# Nanobody mutations against a PepSY domain-containing protein

The target is a PepSY domain-containing protein from Falseniella ignava.

Target sequence: MTSFAEKYQIMPVAKAIARFQKLYPEAKLTKIQLEYEGPFLKYDLEGMDASTKYTIDLNAQTGETLKSSDRPLKEKEVARRDSYALNINNLLPLEEITQTALDAVPVDHPIQWELDRKRERTYWKVEVVNQQGGELYEAKVDAQEGTLLEMKLKH

Starting nanobody, numbered sequentially rather than by an antibody scheme: QVQLQESGGGLEQAGDSLRLSCAASGLTYPVLAMGWFRQAPGKEREFVAYIFVLYGDTYYTNSVKGRFTISRDNAKNTVYLQMNSLKPEDTAVYYCARVVLRRKGGTPRLKIYWGQGTQVTVSS

A model of the two together, with the target as the first chain:
Amino acid sequence: MTSFAEKYQIMPVAKAIARFQKLYPEAKLTKIQLEYEGPFLKYDLEGMDASTKYTIDLNAQTGETLKSSDRPLKEKEVARRDSYALNINNLLPLEEITQTALDAVPVDHPIQWELDRKRERTYWKVEVVNQQGGELYEAKVDAQEGTLLEMKLKH
Amino acid sequence: QVQLQESGGGLEQAGDSLRLSCAASGLTYPVLAMGWFRQAPGKEREFVAYIFVLYGDTYYTNSVKGRFTISRDNAKNTVYLQMNSLKPEDTAVYYCARVVLRRKGGTPRLKIYWGQGTQVTVSS
Repeated sequence: MTSFAEKYQIMPVAKAIARFQKLYPEAKLTKIQLEYEGPFLKYDLEGMDASTKYTIDLNAQTGETLKSSDRPLKEKEVARRDSYALNINNLLPLEEITQTALDAVPVDHPIQWELDRKRERTYWKVEVVNQQGGELYEAKVDAQEGTLLEMKLKH
Repeated sequence: QVQLQESGGGLEQAGDSLRLSCAASGLTYPVLAMGWFRQAPGKEREFVAYIFVLYGDTYYTNSVKGRFTISRDNAKNTVYLQMNSLKPEDTAVYYCARVVLRRKGGTPRLKIYWGQGTQVTVSS
């Protein structure tokens, strides 16, 4: 059985986070996503400081910066900035999260991971496609505890 | 406009080999996977073989493992199915497929493009 890390050979999420924090030390991360961008996997990281939203895209296999940008915060974002901040403390390795998602569905091709937050819980949404490529499943896995929270078939 | 063109079907004897080809044009979204399905008379369309673009993983339905091989030529945007040791139960219309991943606003959506099909008939 091929593990996620062997199959895709990507840099760890922690390294992508560290890269973002080095570039934007005053910003709090508000989006962390790994996604298939054909033919490679891409990290998409966003964060906010007091006035500015920062975005960086990285090739997940090579570490190459594909895109970076910034813009002023919108008024709504200024008011709600702290509520968007992700809890990135003590995240489990993505390999463990991915295996939990793969164990919950009858398929084995993950194509997207998005770190998300709802109330006090931080979790990964993992999108997994079946072997025939016609069905997309979403698994929600607690990012610190590693427990399966939800699994559903998507359209 | 997306067009998938199968070729290579025909009438064969059991034990013979046949190679199917499927060329694609007009694809504008990233291709996630490509492959072959088949439909025998009176049966539902069934999965035959699939190849995923990232790292080239291949998958086969049990009845064709060891006999059929899927491959691709990226320069020609073409996927192949090498069909060895043909059996009468392989008789079907074979369809090629492309699964594309469309993202709008970060939300993934799958779309499958199908070819018109090519008849493979295997006599005993």

All structures and binding effects here are computed; no binder has been made or tested.

## Phenylalanine 52 to methionine

After mutation of phenylalanine 52 to methionine, the binder is predicted to bind more loosely than the starting design. In CDR2, Phe52 lies against target His109, Val129 and Gln131. The mutant has no reliable pose, suggesting that a flexible chain cannot replace a flat ring here.

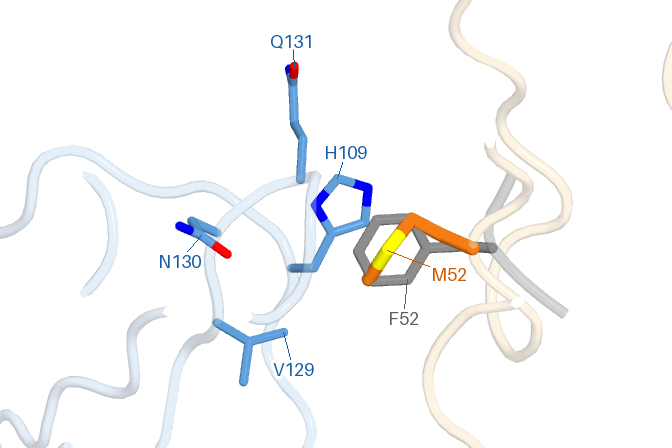
Phenylalanine 52 to methionine, with the old side chain gray, the new one orange, and target His109, Val129 and Gln131 blue. Here and below, any dashes link polar atoms that lie close in one sampled model; some don't hold up in repeat predictions, and the text doesn't count them.

## Tyrosine 55 to alanine

The binder with tyrosine 55 changed to alanine is a weaker predicted hit than the running best. Tyr55 in CDR2 rests on the target's helical Lys7 and Tyr8. A methyl group probably cannot cover them, and the mutant's placement is uncertain.

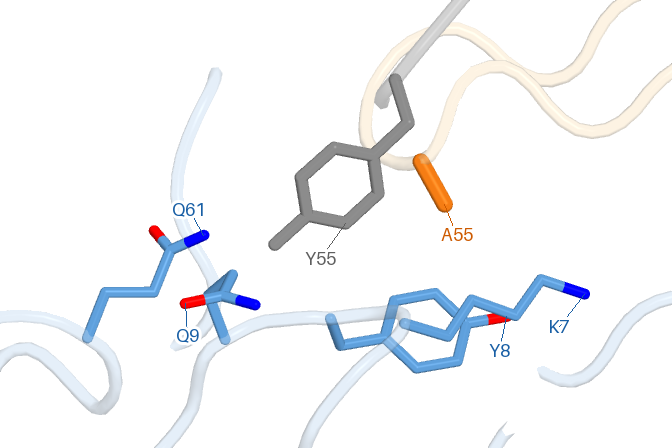
Tyrosine 55 to alanine, beside target Lys7 and Tyr8.

## Proline 30 to histidine and aspartate 57 to tryptophan

Changing proline 30 to histidine and aspartate 57 to tryptophan hurts computed binding. Pro30 in CDR1 grazes target Glu37 and Gly38, while Asp57 in CDR2 forms a salt bridge with target Lys7. Tryptophan cannot supply that charge, but either mutation could explain the unresolved pose.

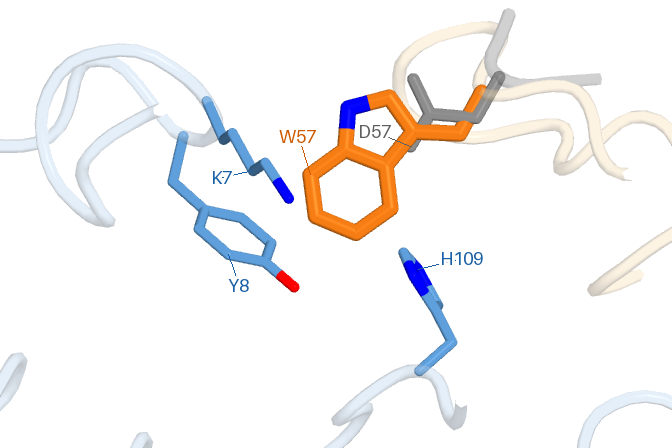
Aspartate 57 to tryptophan, near target Lys7, Tyr8 and His109.

## Arginine 103 to threonine

Predicted affinity for the arginine 103 to threonine mutant goes down. From CDR3, Arg103 forms a salt bridge with target Glu35 and hydrogen bonds to target Gln112 and the Tyr36 backbone. Short, neutral threonine presumably cannot sustain this network, and no dependable pose emerges.

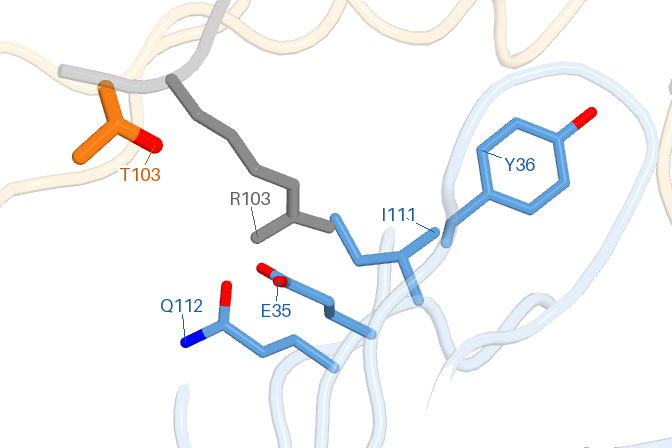
Arginine 103 to threonine, with target Glu35, Tyr36 and Gln112.

## Leucine 110 to alanine

With leucine 110 changed to alanine, the binder is expected to bind far more loosely. Leu110 in CDR3 meets target Val129. The mutant cannot be placed with confidence, suggesting that this modest hydrophobic contact is an anchor.

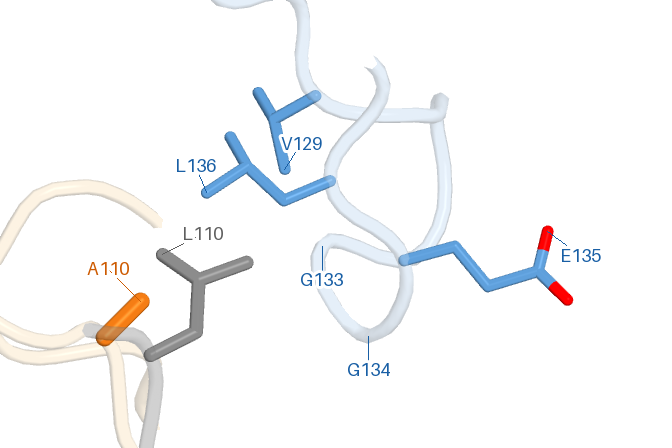
Leucine 110 to alanine, overlaid on the earlier design's pose near target Val129 and Leu136.

## Leucine 101 to isoleucine

The leucine 101 to isoleucine mutant is a stronger predicted hit and becomes the running best. Both CDR3 side chains touch target Tyr36 and Ile111, while binder Pro30 now settles against target Glu37. Branching nearer the backbone may adjust the loops, though the contacts alone explain little.

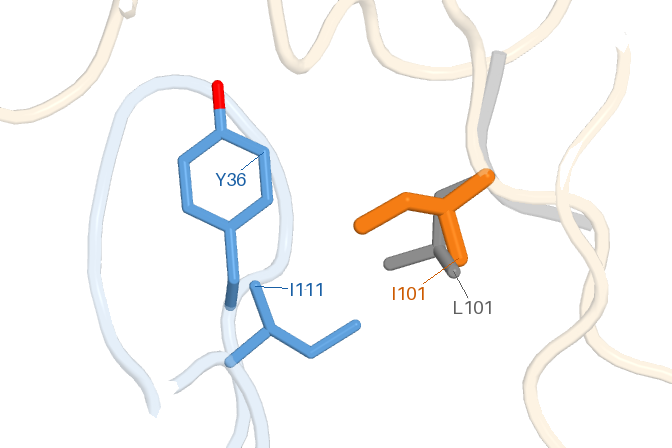
Leucine 101 to isoleucine, against target Tyr36 and Ile111.

## Leucine 32 to methionine and leucine 110 to isoleucine

Mutating leucine 32 to methionine and leucine 110 to isoleucine greatly hurts modelled binding. Leu32 in CDR1 contacts target Tyr36, Ile111 and Val129; Leu110 contacts target Val129 and Gly134. Both replacements are hydrophobic, yet the pose becomes unreliable, so shape probably matters at one or both positions.

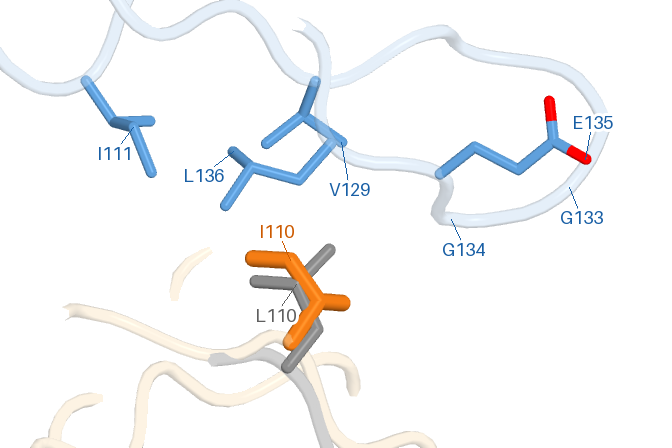
Leucine 110 to isoleucine, near target Val129, Gly134 and Leu136.

## Leucine 110 to histidine

Predicted affinity falls sharply for the leucine 110 to histidine mutant. A polar ring replaces the side chain lying on target Val129 and Gly134, leaving no credible pose. Together with the alanine result, this suggests a need for both bulk and nonpolar character.

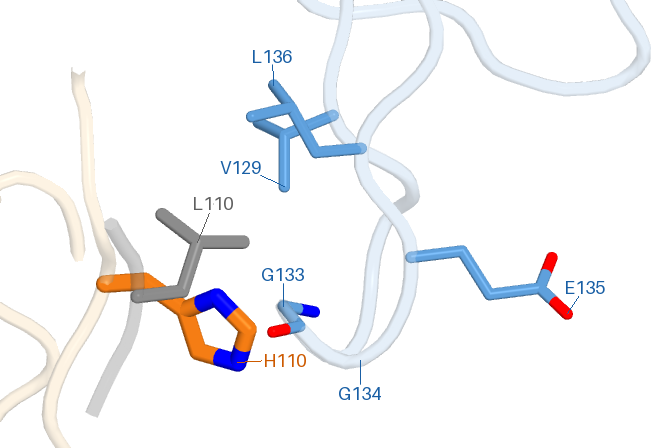
Leucine 110 to histidine, beside target Val129 and Gly134.

## Leucine 32 to lysine and threonine 107 to glutamate

After leucine 32 becomes lysine and threonine 107 becomes glutamate, the binder is predicted to bind much more loosely. Thr107 in CDR3 only skims target Lys154, whereas Leu32 sits on the target's hydrophobic Tyr36, Ile111 and Val129. Burying a charge there is a plausible cause, but the mutations are not separated and the pose is uncertain.

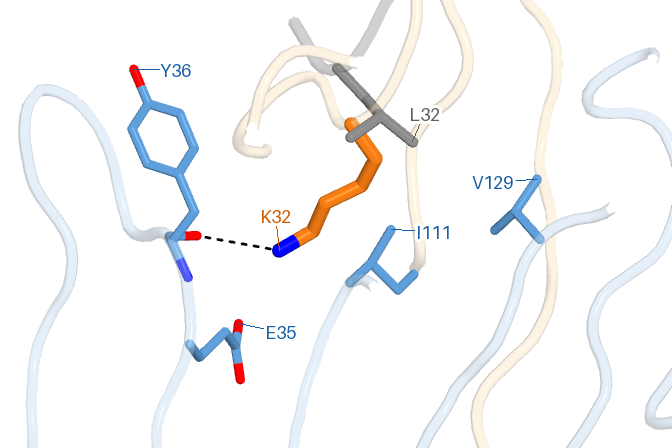
Leucine 32 to lysine, with target Tyr36, Ile111 and Val129.

## Phenylalanine 52 to tryptophan and tyrosine 55 to isoleucine

The binder with phenylalanine 52 changed to tryptophan and tyrosine 55 to isoleucine is a stronger predicted hit, and replaces the running best. Trp52 keeps the packing on target His109, Val129 and Gln131, and adds hydrogen bonds to His109 and the Gln131 backbone. Ile55 covers target Lys7 and Tyr8, where tyrosine in the running best reaches only Lys7.

Elsewhere, binder Arg103 gains a salt bridge to target Glu127 but loses its backbone partner at Tyr36, and binder Ile101 leaves target Tyr36 and Ile111. An aromatic hydrogen-bond donor at 52 and aliphatic bulk at 55 may both help; neither can be credited alone.

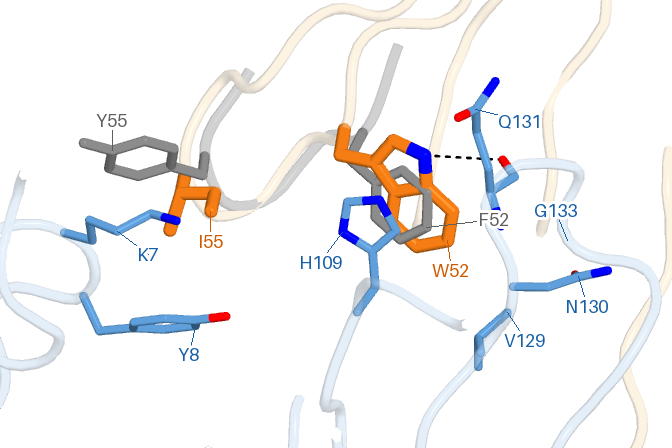
Phenylalanine 52 to tryptophan and tyrosine 55 to isoleucine, with target Lys7, Tyr8, His109, Val129 and Gln131.

## Tyrosine 50 to isoleucine

Changing tyrosine 50 to isoleucine helps computed binding, so this mutant becomes the running best. Tyr50 in CDR2 touches target Gln131 and Gln132 and hydrogen bonds to the latter's backbone; Ile50 keeps only the Gln132 packing. However, binder Ile101 regains target Ile111, Pro108 meets target Glu127, and the Leu110 backbone bonds to target His155. The smaller residue may let CDR3 seat better.

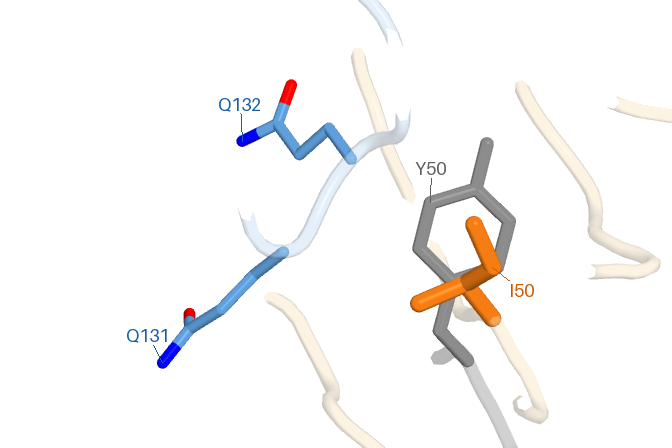
Tyrosine 50 to isoleucine, beside target Gln131 and Gln132.

## Proline 30 to threonine

Predicted affinity for the proline 30 to threonine mutant drops. Proline touches target Tyr36 and Glu37, threonine only Tyr36. Binder Val31 also loses its backbone hydrogen bond to target Tyr36, and Arg103 its packing on target Glu35. Proline's rigidity may hold CDR1 in register.

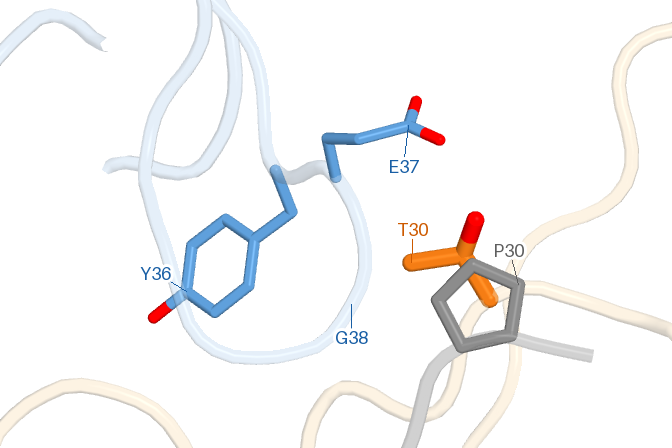
Proline 30 to threonine, near target Tyr36 and Glu37.

## Isoleucine 112 to asparagine

After mutation of isoleucine 112 to asparagine, the binder is expected to bind more loosely. Either CDR3 residue merely brushes target Gly133, but binder Pro30, Val31 and Ile101 lose contacts with target Glu37, Tyr36 and Ile111, respectively. Isoleucine may therefore support the binder's own loops.

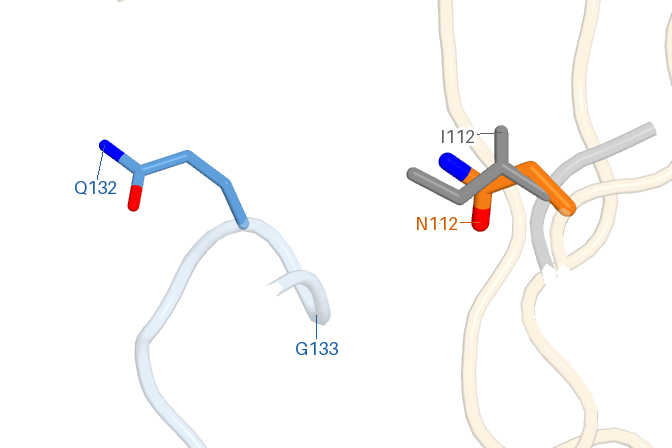
Isoleucine 112 to asparagine, near target Gln132 and Gly133.

## Aspartate 57 to serine and tyrosine 59 to methionine

Combining aspartate 57 to serine with tyrosine 59 to methionine gives a weaker predicted hit than the running best. Ser57 loses the salt bridge to target Lys7 and hardly reaches target His109. Met59, also in CDR2, keeps target Gln131 but gives up tyrosine's packing and hydrogen bond with His109. Either loss may outweigh binder Trp52's new contact with target Gly133.

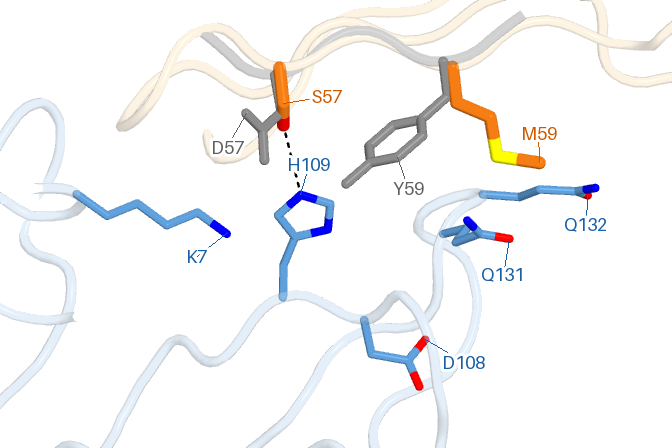
Aspartate 57 to serine and tyrosine 59 to methionine, with target Lys7, His109 and Gln131.

## Proline 30 to tryptophan

Mutating proline 30 to tryptophan hurts modelled binding. Despite its size, tryptophan makes only glancing contact with target Tyr36 and Glu37, where proline fits closely. Binder Pro108 gains target Lys154, but Arg103 loses its packing and salt bridge with target Glu35. Bulk seems no substitute for proline's compact ring.

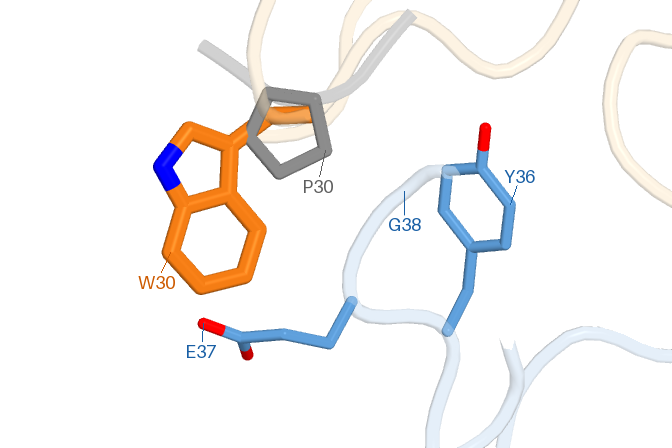
Proline 30 to tryptophan, beside target Tyr36 and Glu37.

## Leucine 54 to isoleucine and proline 108 to glutamine

Predicted affinity goes down steeply with leucine 54 changed to isoleucine and proline 108 to glutamine. Leu54 in CDR2 nestles among target Tyr8, Tyr36, Phe40 and Leu41, while Pro108 in CDR3 lies on target Glu127 and Leu136. Altered branching or a looser loop could be responsible; the mutant has no trustworthy pose to inspect.

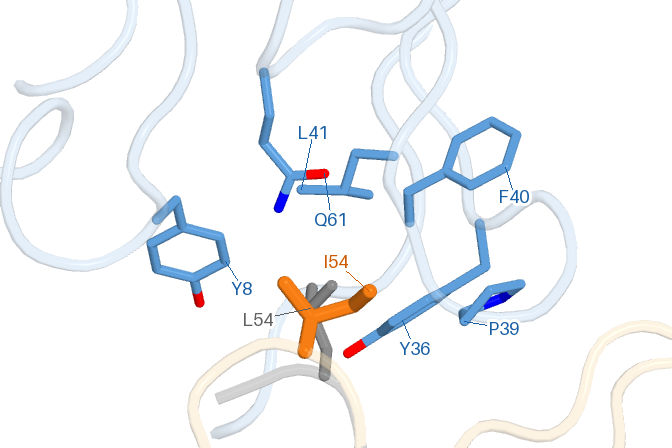
Leucine 54 to isoleucine, among target Tyr8, Tyr36, Phe40 and Leu41.

## Threonine 107 to serine and isoleucine 112 to asparagine

After threonine 107 becomes serine and isoleucine 112 becomes asparagine, the binder is predicted to bind less tightly. Ser107 hydrogen bonds to target Lys154, where threonine has no steady contact, and Asn112 grazes target Gly133 and Gly134. Binder Pro30 and Val31 lose their hold on the target's Tyr36–Glu37 segment, much as with Asn112 alone.

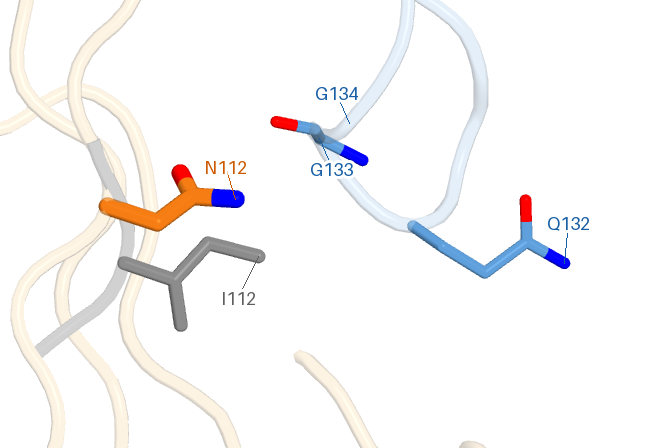
Isoleucine 112 to asparagine, near target Gly133 and Gly134.

## Proline 30 to threonine and isoleucine 112 to asparagine

The mutant pairing proline 30 to threonine with isoleucine 112 to asparagine is a far weaker predicted hit than the running best. Thr30 keeps only target Tyr36, and Asn112 remains peripheral. Binder Ile50 gains target Gln131, but Val31 loses its hydrogen bond to target Tyr36, and Ile101 and Arg103 their packing on target Ile111 and Glu35. The two individual penalties appear to compound.

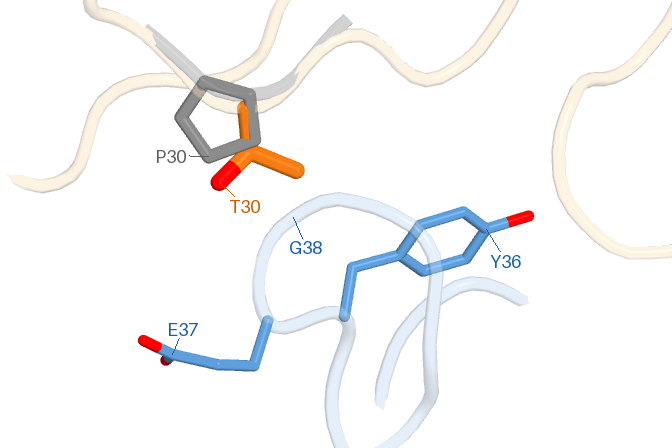
Proline 30 to threonine, with target Tyr36, Glu37 and Gly38.

## The best design and what the target favors

The best design carries Ile50, Trp52, Ile55 and Ile101. It is predicted to bind far better than the start, with a confidently modelled interface.

Final sequence: QVQLQESGGGLEQAGDSLRLSCAASGLTYPVLAMGWFRQAPGKEREFVAIIWVLIGDTYYTNSVKGRFTISRDNAKNTVYLQMNSLKPEDTAVYYCARVVIRRKGGTPRLKIYWGQGTQVTVSS

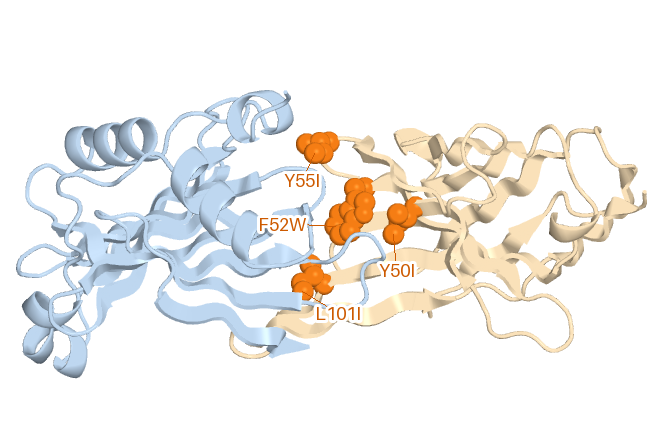
The final complex, with the target pale blue, the binder pale orange and the mutated side chains as orange spheres.

The predictions favor closely fitted hydrophobic side chains: binder Leu110 on target Val129 and Leu136, and Ile101 on target Ile111. Binder Leu32 and Leu54, both against target Tyr36, and Pro108 also look worth keeping, though each is changed only in double mutants. In CDR2, the preferred combination is a large aromatic donor at 52, with isoleucine at 55 on the target's helix and at 50 beside target Gln132.

The favored polar links join binder Arg103 to target Glu35 and Glu127, Asp57 to target Lys7, and Tyr59 to target His109. Binder Pro30 and Ile112 appear to help keep the Val31 backbone bonded to target Tyr36.

The predictions argue against replacing those two supports, shrinking 55 or 110 to alanine, removing the aromatic ring at 52 or the charge at 103, and putting polar groups on the hydrophobic patch.